User: The target is nitrile hydratase subunit beta from Paenibacillus, possibly one domain of it.

Target sequence: MNRIHSHLDEINMIGKLADLKESHYHQSLILSSLIQVLIDKGIITAQELQQKSKELDAALTPNPAHPIS

Starting minibinder: MSEKEIIRIIIESIYEALKILLEVLKESDDDLADEVIEQFEEVLELIEEALSSDDDDISEAALEEILDGIRYIIRQLS

Modelled complex:
Amino acid sequence: MNRIHSHLDEINMIGKLADLKESHYHQSLILSSLIQVLIDKGIITAQELQQKSKELDAALTPNPAHPIS
Amino acid sequence: MSEKEIIRIIIESIYEALKILLEVLKESDDDLADEVIEQFEEVLELIEEALSSDDDDISEAALEEILDGIRYIIRQLS
Repeated sequence: MNRIHSHLDEINMIGKLADLKESHYHQSLILSSLIQVLIDKGIITAQELQQKSKELDAALTPNPAHPIS
Repeated sequence: MSEKEIIRIIIESIYEALKILLEVLKESDDDLADEVIEQFEEVLELIEEALSSDDDDISEAALEEILDGIRYIIRQLS
């Protein structure tokens, strides 16, 4: 399991914030609202966001097959 | 687990999400994206200040300021 992928899944952080405090649930809703507005206006797409997240996850996930350095 | 540690985790999660969104915005050639990029950068500076401080400077007030910046962006786009 990729730790960075789990970290990027924190765009869906409603479950974590609900476990911590109700006020933290509001923070998750605000971030989701921002993303939805960007998508609704056509500035980004959900697929572009997920693709970028996947690219960053791949770049940050260490390959245990021995980096050359 | 302290309340400051919880708040820091939340701020870090917002930071990662906004960085990803900003990279997608910068790859867009949409004129509307340029205006949003500037506002994202302002919010990211608030986040970077909060995260570069001692844990004692992580606070609900810092988190609320970050969220208010995000609300402002939403309002500008709506």

How does this design sit?

Model: All structures and outcomes here are computed predictions, not laboratory measurements. The 78-residue binder mainly uses its first and third helices. Helix 1 runs past target His24 and Leu31 to a patch including Ile44, Leu49 and Lys52. Helix 3 covers target Gln27, Ile30, Leu34 and Val37, while helix 2 adds contacts with target Leu34 and Ile43.

User: The first step is Leu18Phe + Arg71Asn + Ile73Val. What happens?

Model: In helix 1, Leu18 grazes target Leu31 and Leu34; in helix 3, Arg71 rests on target Ile30 and Ile73 on target Leu34. The combination is predicted to be tolerated, but its placement is too uncertain to interpret. The starting design remains the current lead.

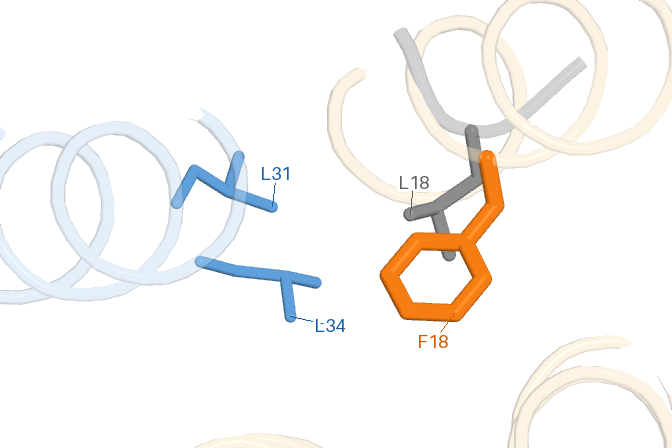
Leu18Phe near target Leu31 and Leu34, with the old side chain gray, the new one orange and target residues blue. The close-ups each come from a single predicted structure, whose polar contacts are dashed; the text counts only contacts that most of the models share.

User: What about Ile10Met?

Model: Ile10, in helix 1, lies against target His24. The edit is predicted to improve binding and is carried forward. Met10 meets target Ser23 and forms a backbone hydrogen bond to target Gln27, although binder Ile20 loses target Leu49 and Ser53. A flexible, unbranched side chain may fit this polar stretch more easily.

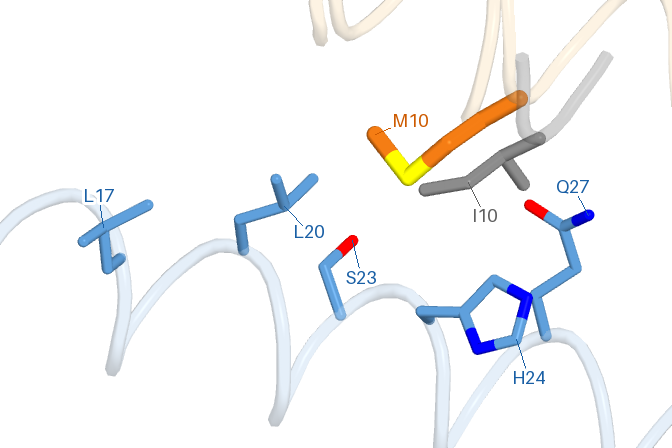
Ile10Met among target Leu17, Leu20, Ser23, His24 and Gln27.

User: And Ser13Glu, one turn along?

Model: Ser13 scarcely reaches target Gln27. Glutamate is predicted to be advantageous and joins the current lead. It hydrogen-bonds to target His24, probably because its length brings an acceptor within range.

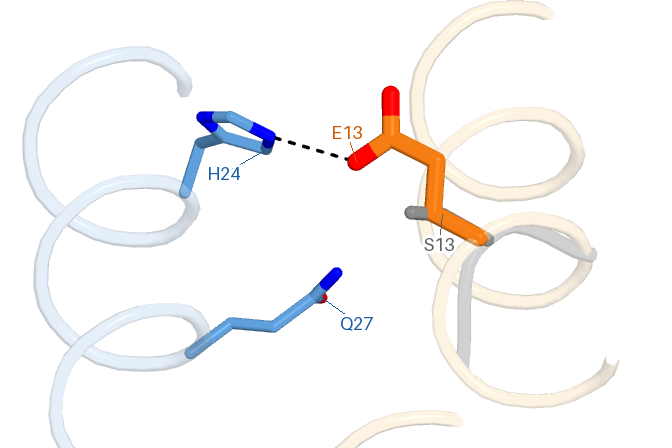
Ser13Glu beside target His24 and Gln27.

User: How does Asp30Ile + Ile73Trp fare?

Model: Asp30, in the loop after helix 1, contacts target Ile43, and Ile73 contacts target Leu34. The pair is predicted to be severely damaging and is dropped. Both new residues keep those partners, but binder Ser28 loses its hydrogen bond to the target Ile43 backbone, and binder Phe40 leaves target Leu34. Despite some new contacts elsewhere, tryptophan may crowd the helices, or isoleucine may disturb the loop.

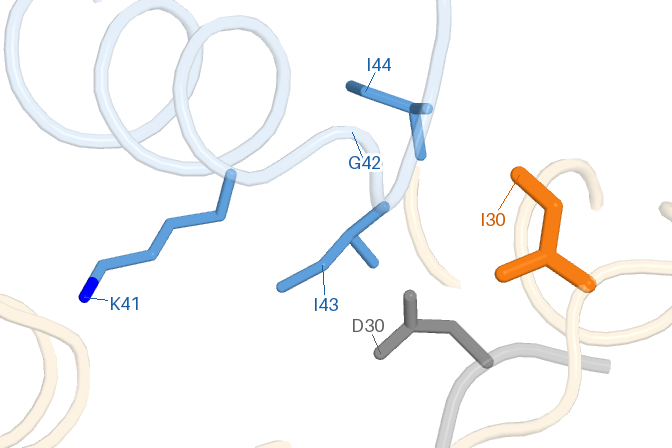
Asp30Ile near target Lys41, Gly42, Ile43 and Ile44.

User: What does Glu16Arg + Arg71Gln do?

Model: Glu16, in helix 1, has no stable target partner; Arg71 touches target Ile30 and hydrogen-bonds to target His26. This step is predicted to improve binding, so both edits stay. Arg16 forms a salt bridge with target Asp57, while Gln71 keeps the Ile30 contact without the hydrogen bond. Reversing the charge near an aspartate plausibly helps, though neither edit is assessed alone.

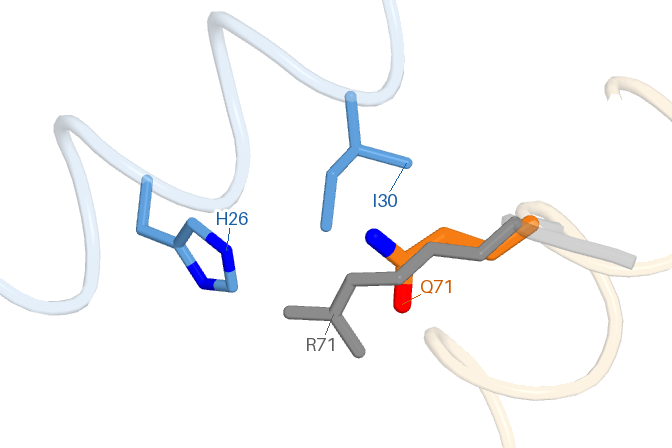
Arg71Gln beside target His26 and Ile30.

User: What about Asp68Asn?

Model: Asp68, in helix 3, makes no lasting target contact. The prediction is neutral, leaving the current lead unchanged. Asn68 also finds no partner, which may explain it; a distant new salt bridge between binder Glu3 and target Lys16 brings no evident benefit.

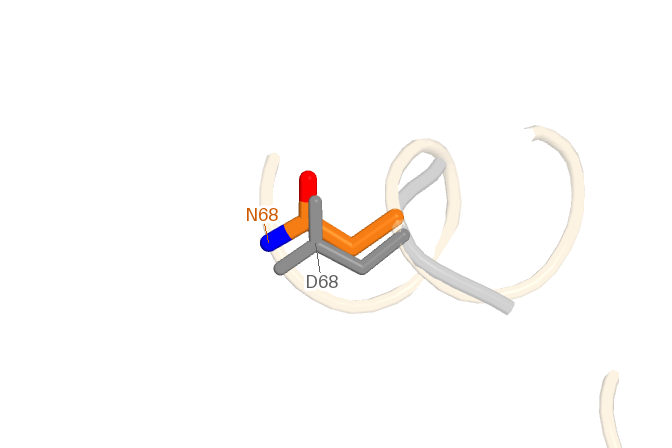
Asp68Asn, with no target residue near enough to draw.

User: And Ile14Val + Ile74Val?

Model: Ile14, in helix 1, meets target Gln27 and Leu31; Ile74, in helix 3, meets target Ser33 and Leu34. Shortening both is predicted to be tolerated, but is not adopted. The valines keep those partners, and Val74 adds target Val37. Their similar branched shape probably preserves the packing.

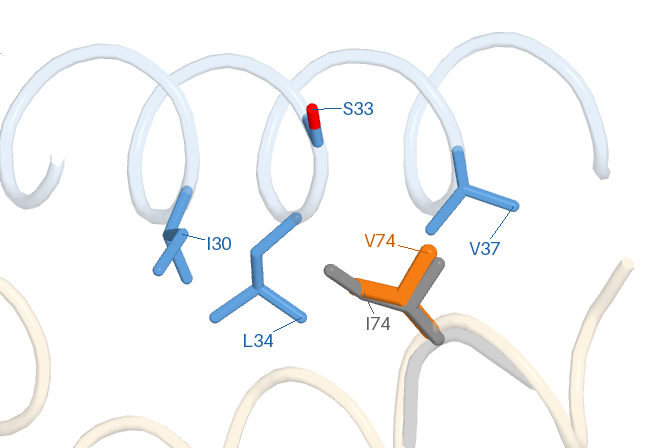
Ile74Val among target Ile30, Ser33, Leu34 and Val37.

User: What comes of Val24Ala + Leu63His?

Model: Val24, in helix 1, nestles among target Ile44, Glu48, Leu49 and Lys52, while Leu63, in helix 3, brushes target Gln27. Predicted binding is about the same, and the current lead stands. Ala24 only skims target Ile44 and Lys52, whereas His63 hydrogen-bonds to target Gln27. A loss and a gain may cancel, or both may be minor.

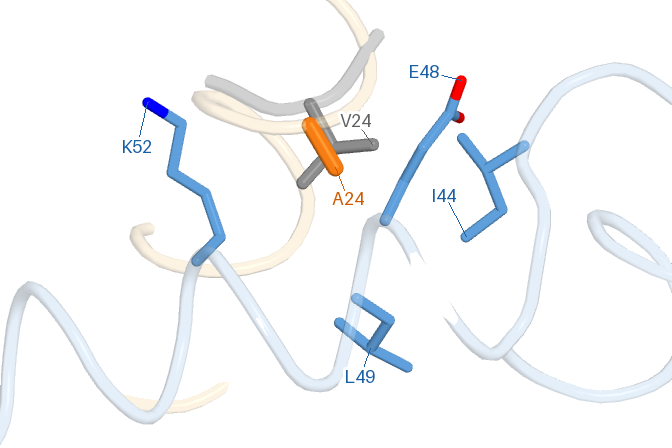
Val24Ala among target Ile44, Glu48, Leu49 and Lys52.

User: How about Glu23Ala?

Model: Glu23, in helix 1, leans on target Lys52. Alanine is predicted to be tolerated, without displacing the current lead. It still touches that lysine, suggesting the charge here contributes little.

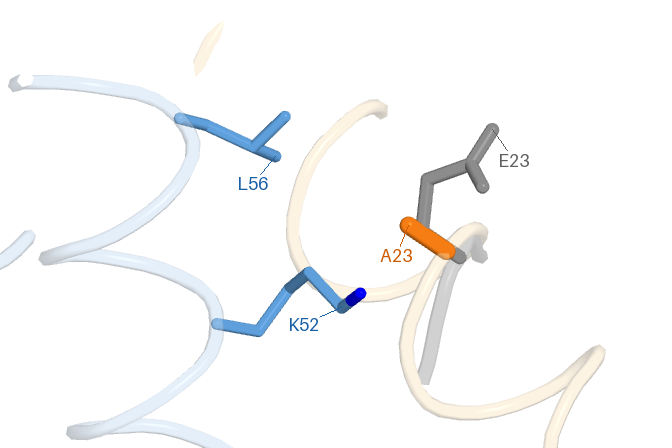
Glu23Ala near target Lys52 and Leu56.

User: What happens with Lys19Arg + Asp30His + Leu63His?

Model: Lys19, in helix 1, has no regular target partner, Asp30 touches target Ile43, and Leu63 grazes target Gln27. Together the edits are predicted to be advantageous, and this becomes the current lead. Arg19 remains unengaged. His30 keeps the Ile43 contact and hydrogen-bonds to the target Lys41 backbone, while His63 hydrogen-bonds to target Gln27. These bonds may explain the gain, but no edit can be credited individually.

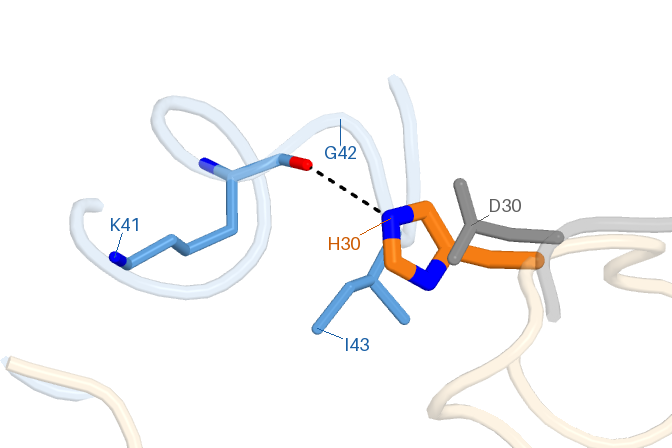
Asp30His beside target Lys41, Gly42 and Ile43.

User: And Asp55Glu?

Model: Asp55 sits in the loop before helix 3, off the interface. The edit is predicted to be neutral and is left out. Glu55 keeps the charge and likewise engages nothing on the target.

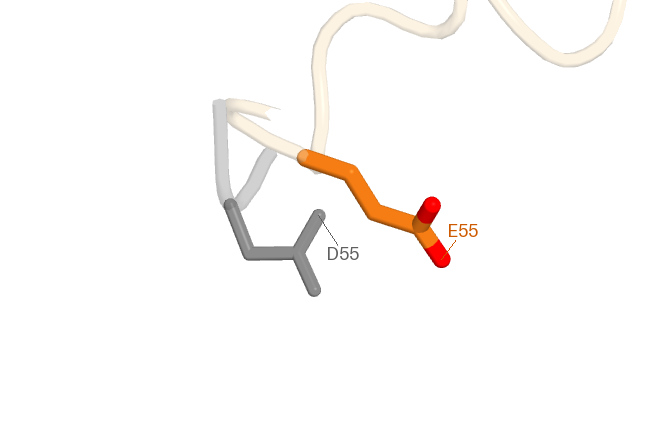
Asp55Glu, with no target residue close enough to show.

User: What about Glu3Gln + Glu13Leu + Ala17Phe, all in helix 1?

Model: Glu3 touches target Leu20, Glu13 hydrogen-bonds to target His24 and Gln27, and Ala17 sits against target Leu31. The set is predicted to impair binding and is discarded. Gln3 keeps its partner and Phe17 reaches both target Leu31 and Ile35, but Leu13 only brushes target Gln27. Losing glutamate's hydrogen bonds is a likely cause, though phenylalanine's bulk could contribute.

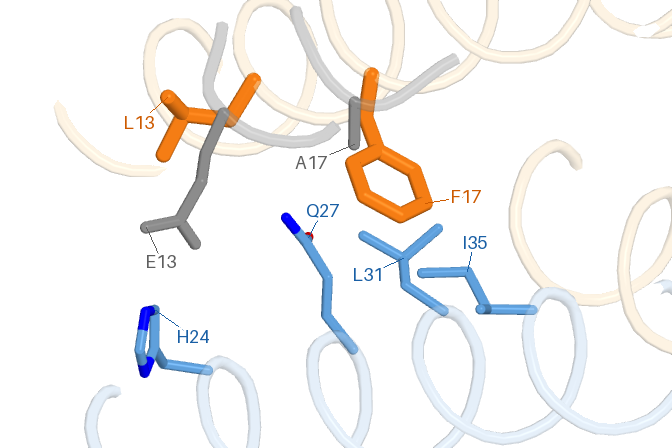
Ala17Phe and Glu13Leu near target His24, Gln27, Leu31 and Ile35.

User: How does Val24Trp + Leu32Val + Phe40Ala do?

Model: Val24 occupies the patch around target Ile44 and Leu49; in helix 2, Leu32 contacts target Ile43 and Phe40 contacts target Leu34. This step is predicted to impair binding greatly and is rejected. The binder shifts, Trp24 lands on target Lys41 and Ile43, and Val32 and Ala40 disengage. Tryptophan may be too large for valine's niche, while the smaller residues may withdraw support.

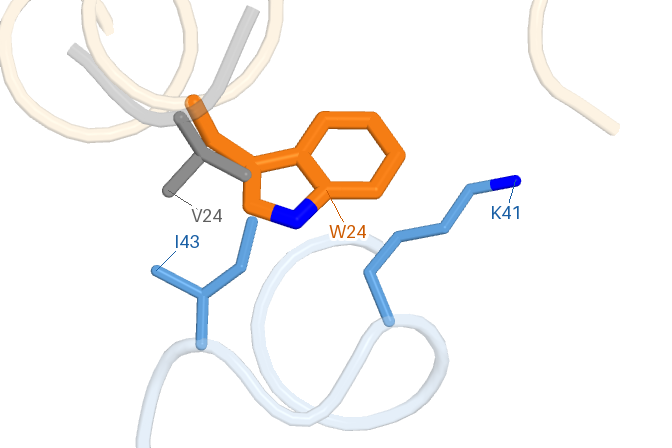
Val24Trp near target Lys41 and Ile43, with the old binder overlaid on the new pose.

User: And Ile7Leu + Glu13Asp + His30Trp?

Model: Ile7, in helix 1, touches target Leu20; Glu13 bonds to target His24 and Gln27; His30 engages target Lys41 and Ile43. The combination is predicted to be damaging, so the current lead stays. Leu7 keeps its contact, but Asp13 hardly reaches its partners, Trp30 loses hold, and binder Ser28 loses its bond to target Ile43. Aspartate may be too short, and tryptophan may fit the loop poorly.

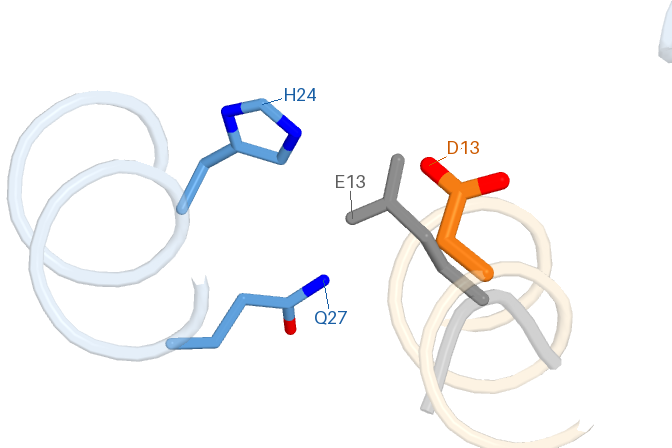
Glu13Asp beside target His24 and Gln27.

User: What does Ile70Val do?

Model: Ile70, in helix 3, lies against target Ile30 and Leu34. Valine is predicted to be tolerated, though it is not carried forward. Both contacts persist, so the extra carbon seems dispensable.

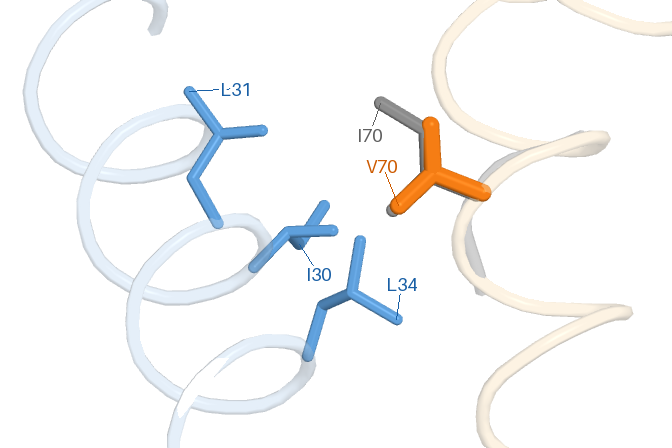
Ile70Val near target Ile30, Leu31 and Leu34.

User: What about Glu23Ala again, on the current lead?

Model: Glu23 still rests on target Lys52. Predicted binding again changes little, and glutamate stays. Ala23 keeps the contact and binder Ile20 picks up target Ser53, consistent with this charge being optional.

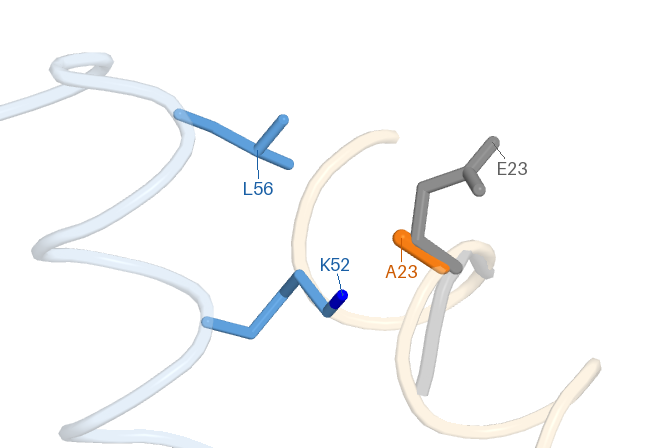
Glu23Ala beside target Lys52 and Leu56.

User: How about Glu27Tyr + Ile73Trp + Ile74Trp?

Model: Glu27, ending helix 1, forms a salt bridge with target Lys52. Ile73 now only grazes target Leu34, and Ile74 meets target Ser33 and Leu34. The edits are predicted to be highly damaging, and none is kept. Tyr27 loses the salt bridge and Trp73 has no stable partner. Trp74 adds target Val37 to its contacts while binder Leu77 loses it. Lost charge pairing, crowding in helix 3, or both could be responsible.

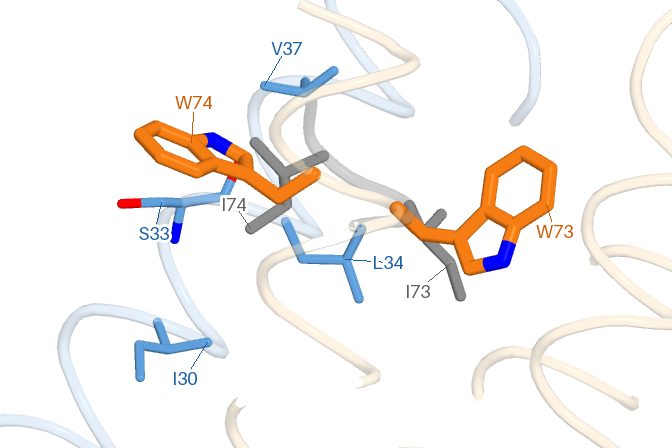
Ile74Trp and Ile73Trp near target Ile30, Ser33, Leu34 and Val37.

User: What follows from Ile20Met + Ser28Arg + Leu77Glu?

Model: Ile20, in helix 1, touches target Leu56, and the loop's Ser28 bonds to the target Ile43 backbone. Leu77, in helix 3, rests on target Val37 and has a backbone hydrogen bond to target Lys41. This step is predicted to impair binding severely and is set aside. No reliable placement emerges, so contacts cannot explain it. Chemically, glutamate would suit a hydrophobic patch poorly, and arginine could overfill serine's space.

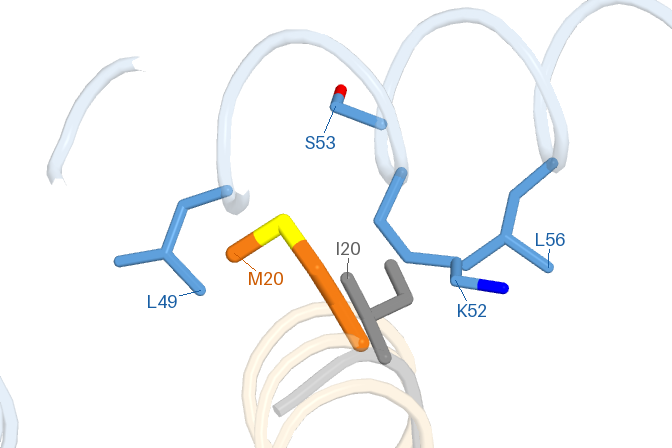
Ile20Met near target Leu49, Lys52, Ser53 and Leu56.

User: And Ile14Val alone?

Model: Ile14 contacts target Gln27 and Leu31. The edit is predicted to be tolerated, leaving the current lead in place. Val14 keeps both partners, so a slightly smaller hydrophobic residue appears sufficient.

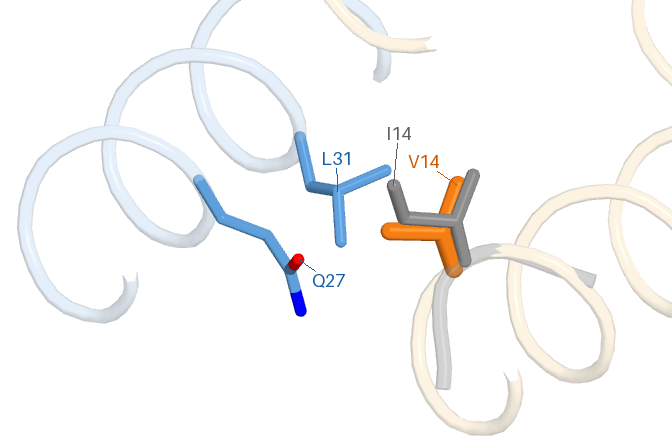
Ile14Val beside target Gln27 and Leu31.

User: Which design is best overall?

Model: The best carries Ile10Met + Ser13Glu + Glu16Arg + Lys19Arg + Asp30His + Leu63His + Arg71Gln. It is predicted to improve binding greatly over the start, and its interface is confidently modelled, although the Arg16 salt bridge is not among its final contacts.

Final sequence: MSEKEIIRIMIEEIYRALRILLEVLKESDHDLADEVIEQFEEVLELIEEALSSDDDDISEAAHEEILDGIQYIIRQLS

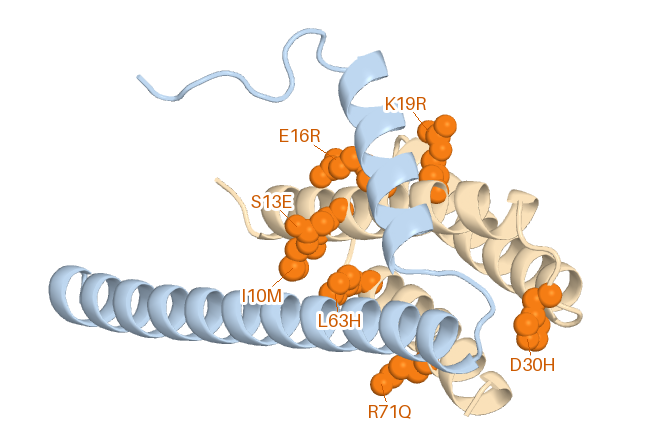
The final complex, with the target pale blue, the binder pale orange and side chains that differ from the start as orange spheres.

User: What does this target want from a binder?

Model: The predictions favor snug hydrophobic packing bordered by polar contacts. The clearest evidence, from single edits, supports flexible Met10 and long, hydrogen-bonding Glu13 facing target His24 and Gln27.

Binder positions 14, 70 and 74 suit medium aliphatic side chains against target Ile30, Leu31 and Leu34, with valine serving about as well as isoleucine. Binder Val24, Leu32, Phe40 and Leu77 extend that packing. Around it, the favored design has Glu27 pairing with target Lys52, Ser28 and His30 bonding to the target's backbone, and His63 bonding to target Gln27, though support for these comes only from combined edits.

The predictions disfavor combinations that put tryptophan at binder positions 24, 30, 73 or 74, shorten Glu13 or make it nonpolar, shrink Leu32 and Phe40, or introduce charge at 28 and 77. Conservative edits off the interface, at 55 and 68, offer no predicted gain.